Interviewer: The target is quinone reductase from Pseudomonadota: MATVAYRLLGISGSLRSQSTNTAVLKALASRLGDRATMSLFSLNDIPLYNADLEAEALPASVAALKEAISQAAGLIICSPEYNYGTSGVLKNALDWASRPGFNSPLKNKPVLIMTSSPGVLGGVRAQSQLRETLSATLSRVVCSPQIVIPGVNQKIQDGHFVDETTIEFMLAAVDHLVAEIRMLASGPVS

The starting nanobody, numbered sequentially along its chain, is: EVQLVESGGGVVQPGGSLRLSCAASGFTISDAALYWYRQAAGIERELIASISMDGKTDYVDSVKGRFTISRDNSENTMYLQMNSLRAEDTGLYYCTAYDLFVIIPDDDDKNLYWGQGTLVTVSS

The two are predicted to dock like this:
Amino acid sequence: MATVAYRLLGISGSLRSQSTNTAVLKALASRLGDRATMSLFSLNDIPLYNADLEAEALPASVAALKEAISQAAGLIICSPEYNYGTSGVLKNALDWASRPGFNSPLKNKPVLIMTSSPGVLGGVRAQSQLRETLSATLSRVVCSPQIVIPGVNQKIQDGHFVDETTIEFMLAAVDHLVAEIRMLASGPVS
Amino acid sequence: EVQLVESGGGVVQPGGSLRLSCAASGFTISDAALYWYRQAAGIERELIASISMDGKTDYVDSVKGRFTISRDNSENTMYLQMNSLRAEDTGLYYCTAYDLFVIIPDDDDKNLYWGQGTLVTVSS
């Protein structure tokens, strides 16, 4: 009996060319096996949120982000911690994707949050900020142990994230995400 | 290698029609959102038409009712039908594609691709 392969959307909260958050998502994507598939959506082209742009001609990058979120069965966000919170680029993208209010593609969307930092805490404050933001967008943040990645720079070799223990922990969290997605697909939805 | 190649541009009188084509290679447009931009001399590129993966279209007010975007996934090509052309429609027309489902791990994969442009001149 064939199982349905869900499409997941990965979003890195860092734009830099050697982004550790992007490397984390790529490592996870390559290890998913038959759990799901994952695509990355780059935030490089997302302009600063401006309600005038929303009303006039929605920027193509924003429209594509919202459509990618809408088409995805679930999201995986990997954010750095900047100044005790998520990155500005990620917050800005979520502000765009949360429109229209209470009826956005983020509504009811299963989301797995991962954070990283070069320090010992691995982005625990960014975790808290993202959970509050995603509660306002009415998203379904997956109930699983938090994925925080301390000392992330030491876990990169030749541009690849290589910490096997963290990868296994991330894969277990994806199992929870897929379980949430399956419940939404098979049951009544309100 | 991903390529978007526009064709169908040319010189036309006001009130005339042109049909632009954008042929894609190196990826499948069925998983993409597709767009047409135009650029008049000395002006920034302007998004004028969009078509979603599911076929939903949108247009800027200046082209509504005159231009029609469409896609043919079996030919991996999208089109822009331009009717009732005006002098202000003169410019370079670019197709773009947002590939919504870029499969990892290719390091050179990206979501956004641009064509090289095709020139439309509405005679003056």

Designer: All structures and changes in binding here are computed predictions, not laboratory measurements.

Interviewer: What does L112->F do in the binder's CDR3?

Designer: L112 only grazes target D45. The variant comes out behind the starting design in the prediction. It has no reliable pose, so contacts cannot explain why.

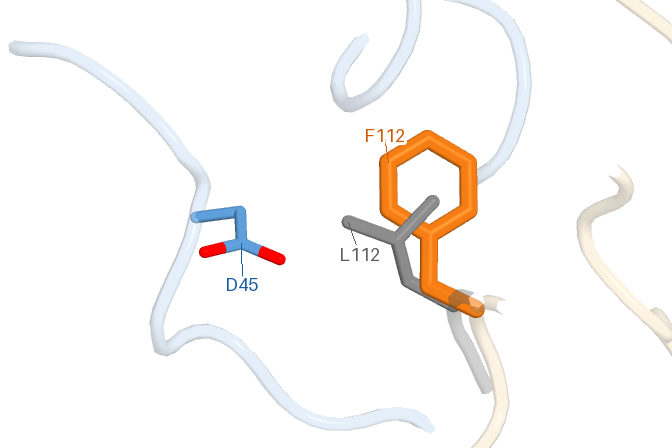
L112->F near target D45, with the old side chain gray, the new one orange and target residues blue. In every panel, a dashed line is a polar contact in that particular model; the discussion ignores those that don't recur across predictions.

Interviewer: And L112->P?

Designer: Replacing that same leucine beside target D45 is expected to help, making this variant the incumbent, the design to build on. Proline also just brushes D45, while binder D54 and N111 lose hydrogen bonds to the target. Contacts don't explain the gain, though proline may steady the base of CDR3.

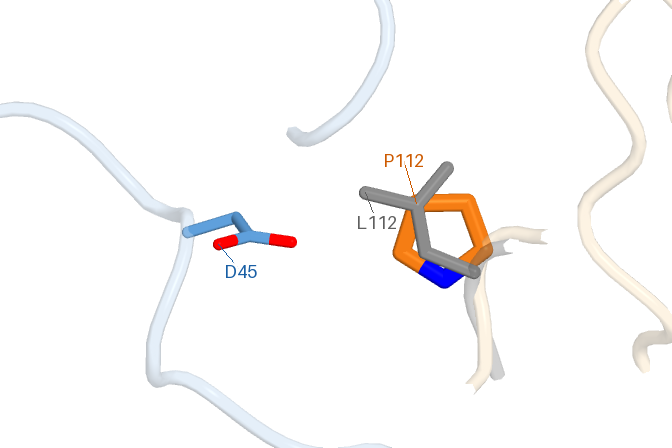
L112->P beside target D45.

Interviewer: What about Y35->K in CDR1?

Designer: Y35 rests on target A60 and hydrogen-bonds to the backbone of A60 and A64. Predicted affinity decreases sharply, and no dependable pose emerges. A charged lysine probably suits this alanine-rich helix poorly.

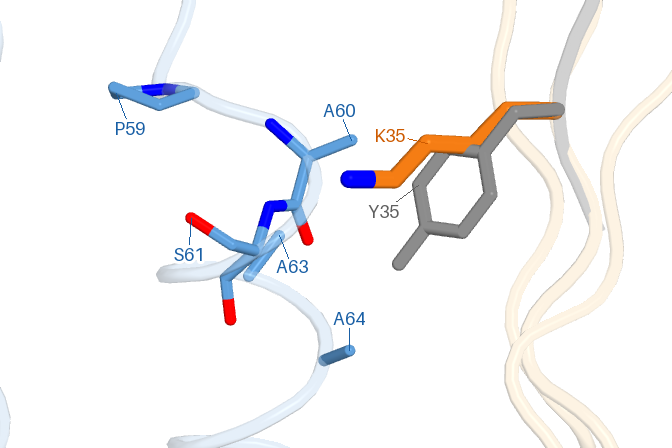
Y35->K overlaid on the earlier pose, with target P59, A60, S61, A63 and A64.

Interviewer: How does D31->R + D54->K + F101->M fare?

Designer: D31 in CDR1 forms a salt bridge with target R7, D54 in CDR2 lies near the similarly charged target E67, and F101 in CDR3 lies against target R7, Q71 and A72. The variant comes out far behind in the prediction, without a trustworthy pose. Arginine facing R7 may be repelled, but no substitution can be blamed separately.

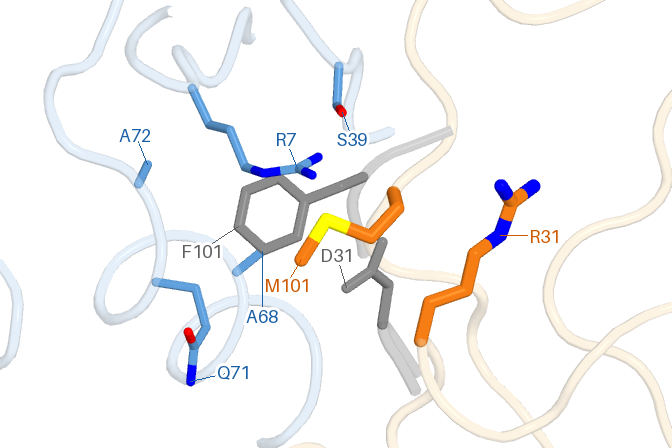
F101->M and D31->R with target R7, S39, A68, Q71 and A72.

Interviewer: What happens with Y35->F?

Designer: This removes the hydroxyl from the tyrosine that bonds to the target backbone at A60 and A64. Predicted affinity increases greatly, and F35 joins P112 in the incumbent. The ring sits against target A60 and A63, and binder M53 gains packing against target E67. This patch seems to favor a nonpolar ring; the hydrogen bonds may not have repaid the cost of stripping water from the hydroxyl.

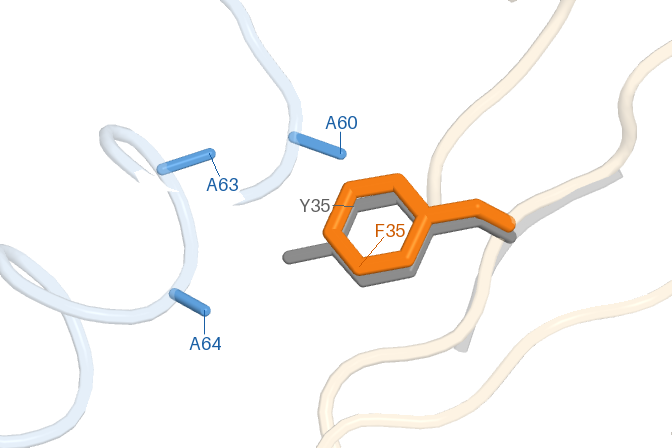
Y35->F against target A60, A63 and A64.

Interviewer: And A33->N + L100->V + D109->I?

Designer: A33 in CDR1 skims target A64. In CDR3, L100 nestles against target A64, E67 and A68, its backbone bonding to S39, while D109 touches target S42 and bonds to its backbone. The combination is predicted to be very harmful. With no credible pose and simultaneous substitutions, the cause stays unresolved.

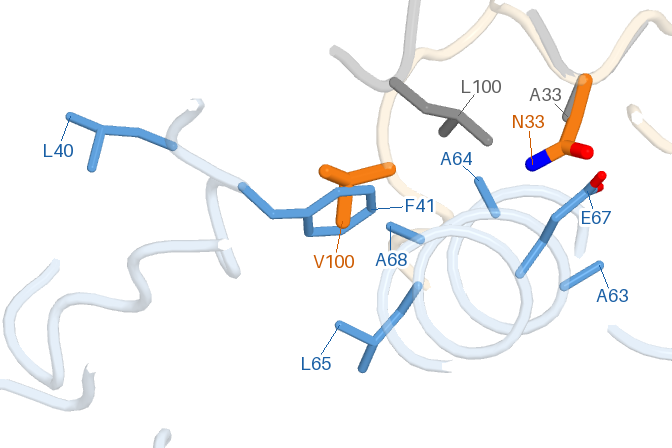
L100->V and A33->N overlaid on the earlier pose, near target F41, A64, E67 and A68.

Interviewer: What does N111->E do in CDR3?

Designer: N111 makes only glancing contact with target D45. The substitution is expected to hurt. Glutamate's contact is just as marginal, so repulsion between the acids is only a possible explanation.

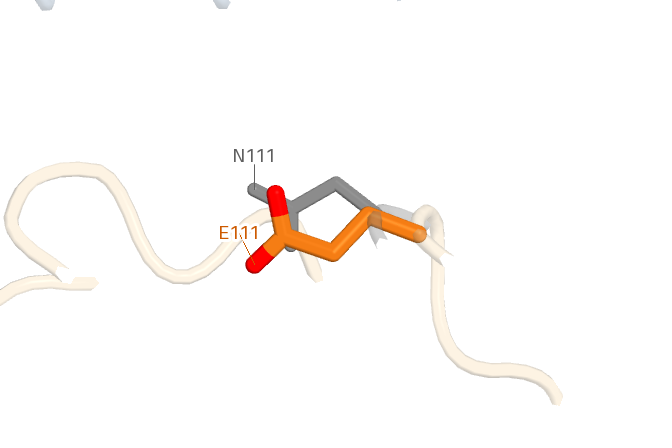
N111->E, with no target residue close enough to draw.

Interviewer: And P112->D?

Designer: P112 also just reaches target D45. The variant falls far behind the incumbent in the prediction. Aspartate puts a negative charge near D45, and although binder N111 gains contacts, binder M53 and Y98 lose packing against target E67 and F41, respectively. Repulsion and the loss of proline's rigidity could both contribute.

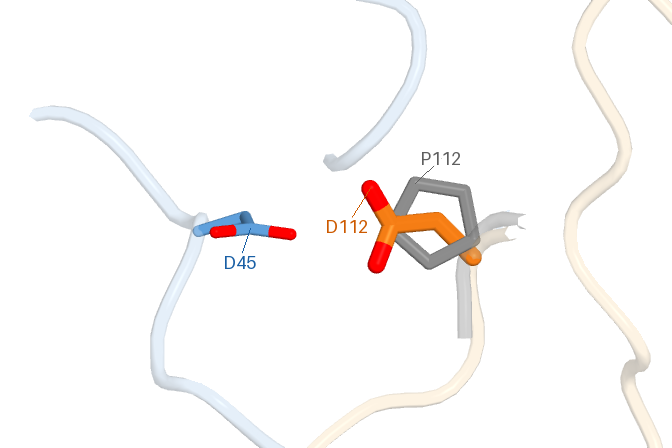
P112->D beside target D45.

Interviewer: How about F101->E?

Designer: The ring covers target R7, Q71 and A72. Predicted affinity decreases steeply. Glutamate forms a salt bridge with R7 but gives up Q71 and A72, and binder L100 loses target A64. The charge pair apparently cannot replace the ring's broad surface.

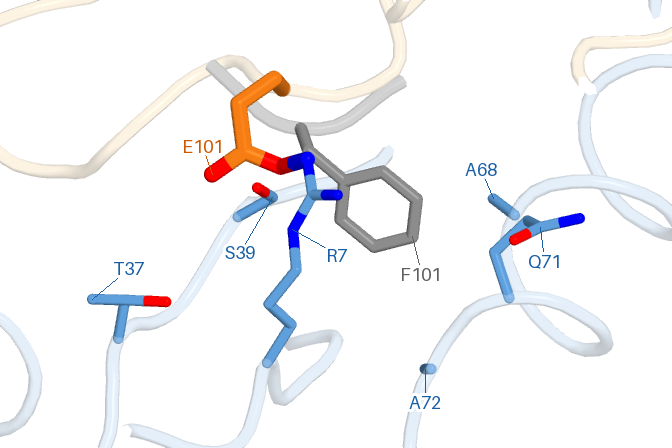
F101->E among target R7, T37, S39, Q71 and A72.

Interviewer: What comes of D108->Q in CDR3?

Designer: D108 makes a salt bridge with target K26. The substitution is predicted to be harmless but no improvement, so the incumbent stays. Glutamine bonds to the backbone of target L40 and leans on L40 and F41, plausibly offsetting the lost bridge.

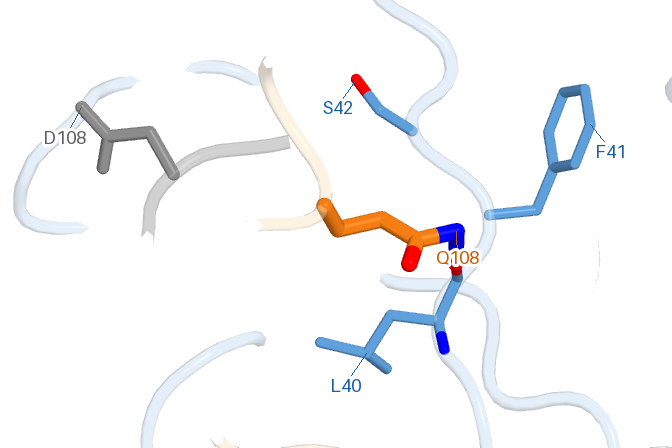
D108->Q near target L40, F41 and S42, with the old binder overlaid on the new pose.

Interviewer: And M53->N in CDR2?

Designer: M53 lies along target E67 and Q71, with its backbone hydrogen-bonded to E67. This is expected to hurt badly. Asparagine touches and bonds to Q71 but loses the E67 contacts, suggesting that methionine's longer, nonpolar chain spans this site better.

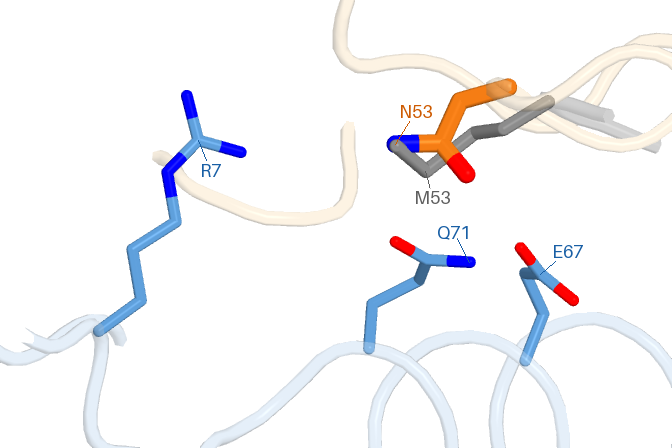
M53->N with target R7, E67 and Q71.

Interviewer: How does V102->P + D106->N + D108->Y fare in CDR3?

Designer: V102 grazes target M38, S39 and L40, D106 has no consistent contact, and D108 pairs with target K26. The variant comes out ahead in the prediction, and all three substitutions enter the incumbent. Y108 spreads over target K26, L40, F41 and S42, while P102 and N106 merely brush target S39 and K26, respectively. Tyrosine's packing is a plausible contributor, but its effect is not isolated from changes in loop shape or charge.

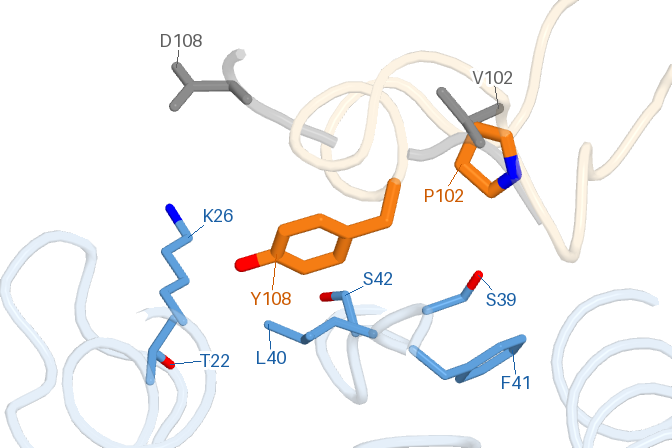
D108->Y and V102->P near target K26 and S39 through S42, with the old binder overlaid on the new pose.

Interviewer: What about F35->I?

Designer: F35 sits against target A60 and A63. The substitution is predicted to be very harmful. Isoleucine scarcely reaches A60, and binder A33, M53 and L100 each lose some packing. Hydrophobicity alone seems insufficient without the ring's reach and shape.

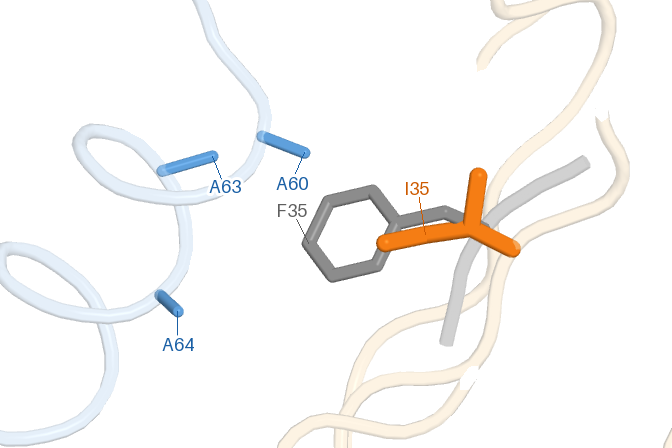
F35->I beside target A60, A63 and A64.

Interviewer: And F101->W + N106->I + Y108->R?

Designer: F101 now contacts target R7, S39 and Q71, N106 skims target K26, and Y108 covers target K26 and L40 through S42. Predicted affinity decreases. Tryptophan adds target L8, L9 and A72, and isoleucine meets target K26 and L40. Arginine trades tyrosine's packing for hydrogen bonds to target S42 and the backbone of R16. That trade may be costly, or tryptophan may be too bulky; the variant cannot separate these.

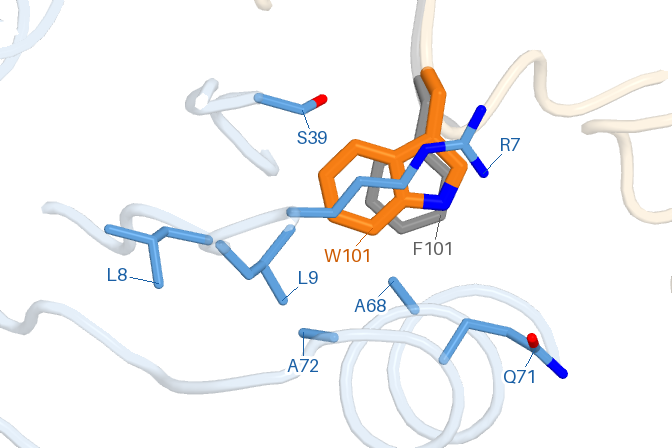
F101->W among target R7, L8, L9, S39, Q71 and A72.

Interviewer: What does F101->S do?

Designer: It replaces the ring lying on target R7, S39 and Q71. The variant comes out far behind in the prediction. Serine hardly reaches R7 and S39, and binder L100 and Y108 lose packing against target A64 and K26, respectively. As the glutamate variant also suggests, the ring may both fill this site and position CDR3.

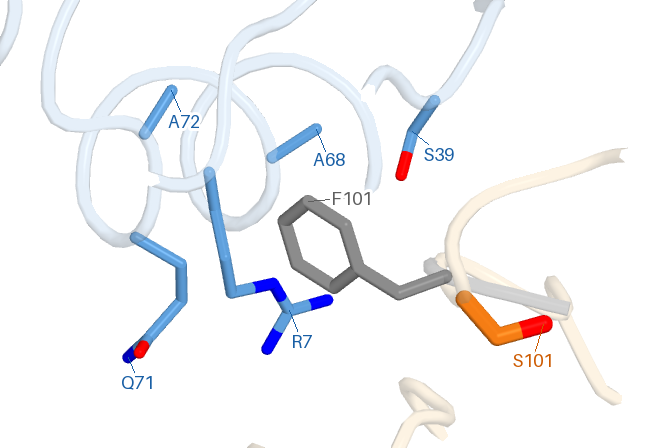
F101->S with target R7, S39, A68, Q71 and A72.

Interviewer: How about A33->I + Y98->F + F101->N?

Designer: A33 rests on target A64, Y98 in CDR3 on target A60, S61 and A64, and F101 on target R7, S39 and Q71. Together these substitutions are expected to hurt greatly. The pose shifts: I33 meets target E67, A68 and Q71, F98 moves to target L9, S39 through F41 and A68, and N101 contacts target R7 and T37. Binder F35 leaves target A60 and A63. The rearranged fit is presumably poorer, though no single substitution can be held responsible.

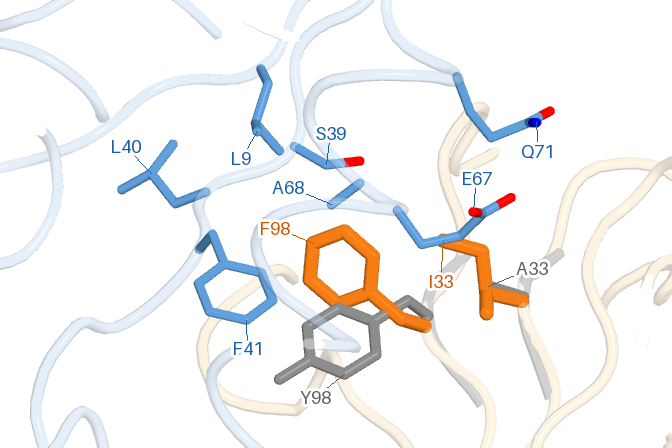
Y98->F and A33->I near target L9, F41, E67, A68 and Q71, with the old binder overlaid on the new pose.

Interviewer: Which design is best overall?

Designer: The incumbent carrying Y35->F + V102->P + D106->N + D108->Y + L112->P comes out far ahead of the start in the prediction, with a confidently modelled interface. Its sequence is: EVQLVESGGGVVQPGGSLRLSCAASGFTISDAALFWYRQAAGIERELIASISMDGKTDYVDSVKGRFTISRDNSENTMYLQMNSLRAEDTGLYYCTAYDLFPIIPNDYDKNPYWGQGTLVTVSS

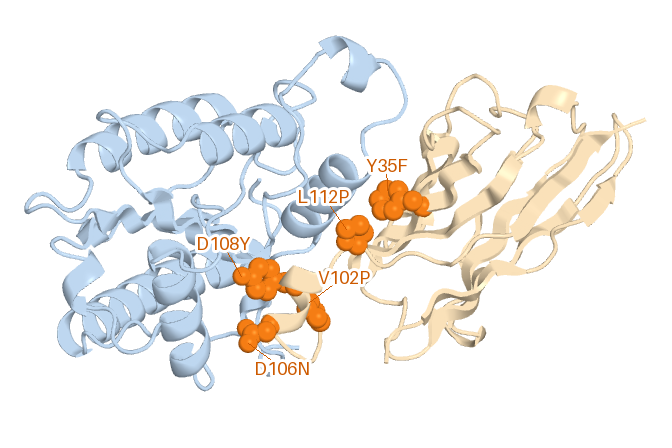
The final complex, with the target pale blue, the binder pale orange and side chains that differ from the start as orange spheres.

Interviewer: What does this target want from a binder?

Designer: The predictions favor well-fitted nonpolar side chains along the target helix from A60 to Q71 and the neighboring strands. At binder position 35, phenylalanine is strongly preferred to tyrosine, isoleucine or lysine. At 101 it is strongly preferred to glutamate or serine, as methionine is to asparagine at 53. Binder A33, Y98 and L100 also line the helix, and binder D31 pairs with target R7, though none is varied alone.

In CDR3, the predictions also favor proline at 112, and tyrosine at 108 in company with P102 and N106. They disfavor acids at binder 111 and 112, near target D45, and giving up packing at 53 or 101 for a new hydrogen bond or salt bridge.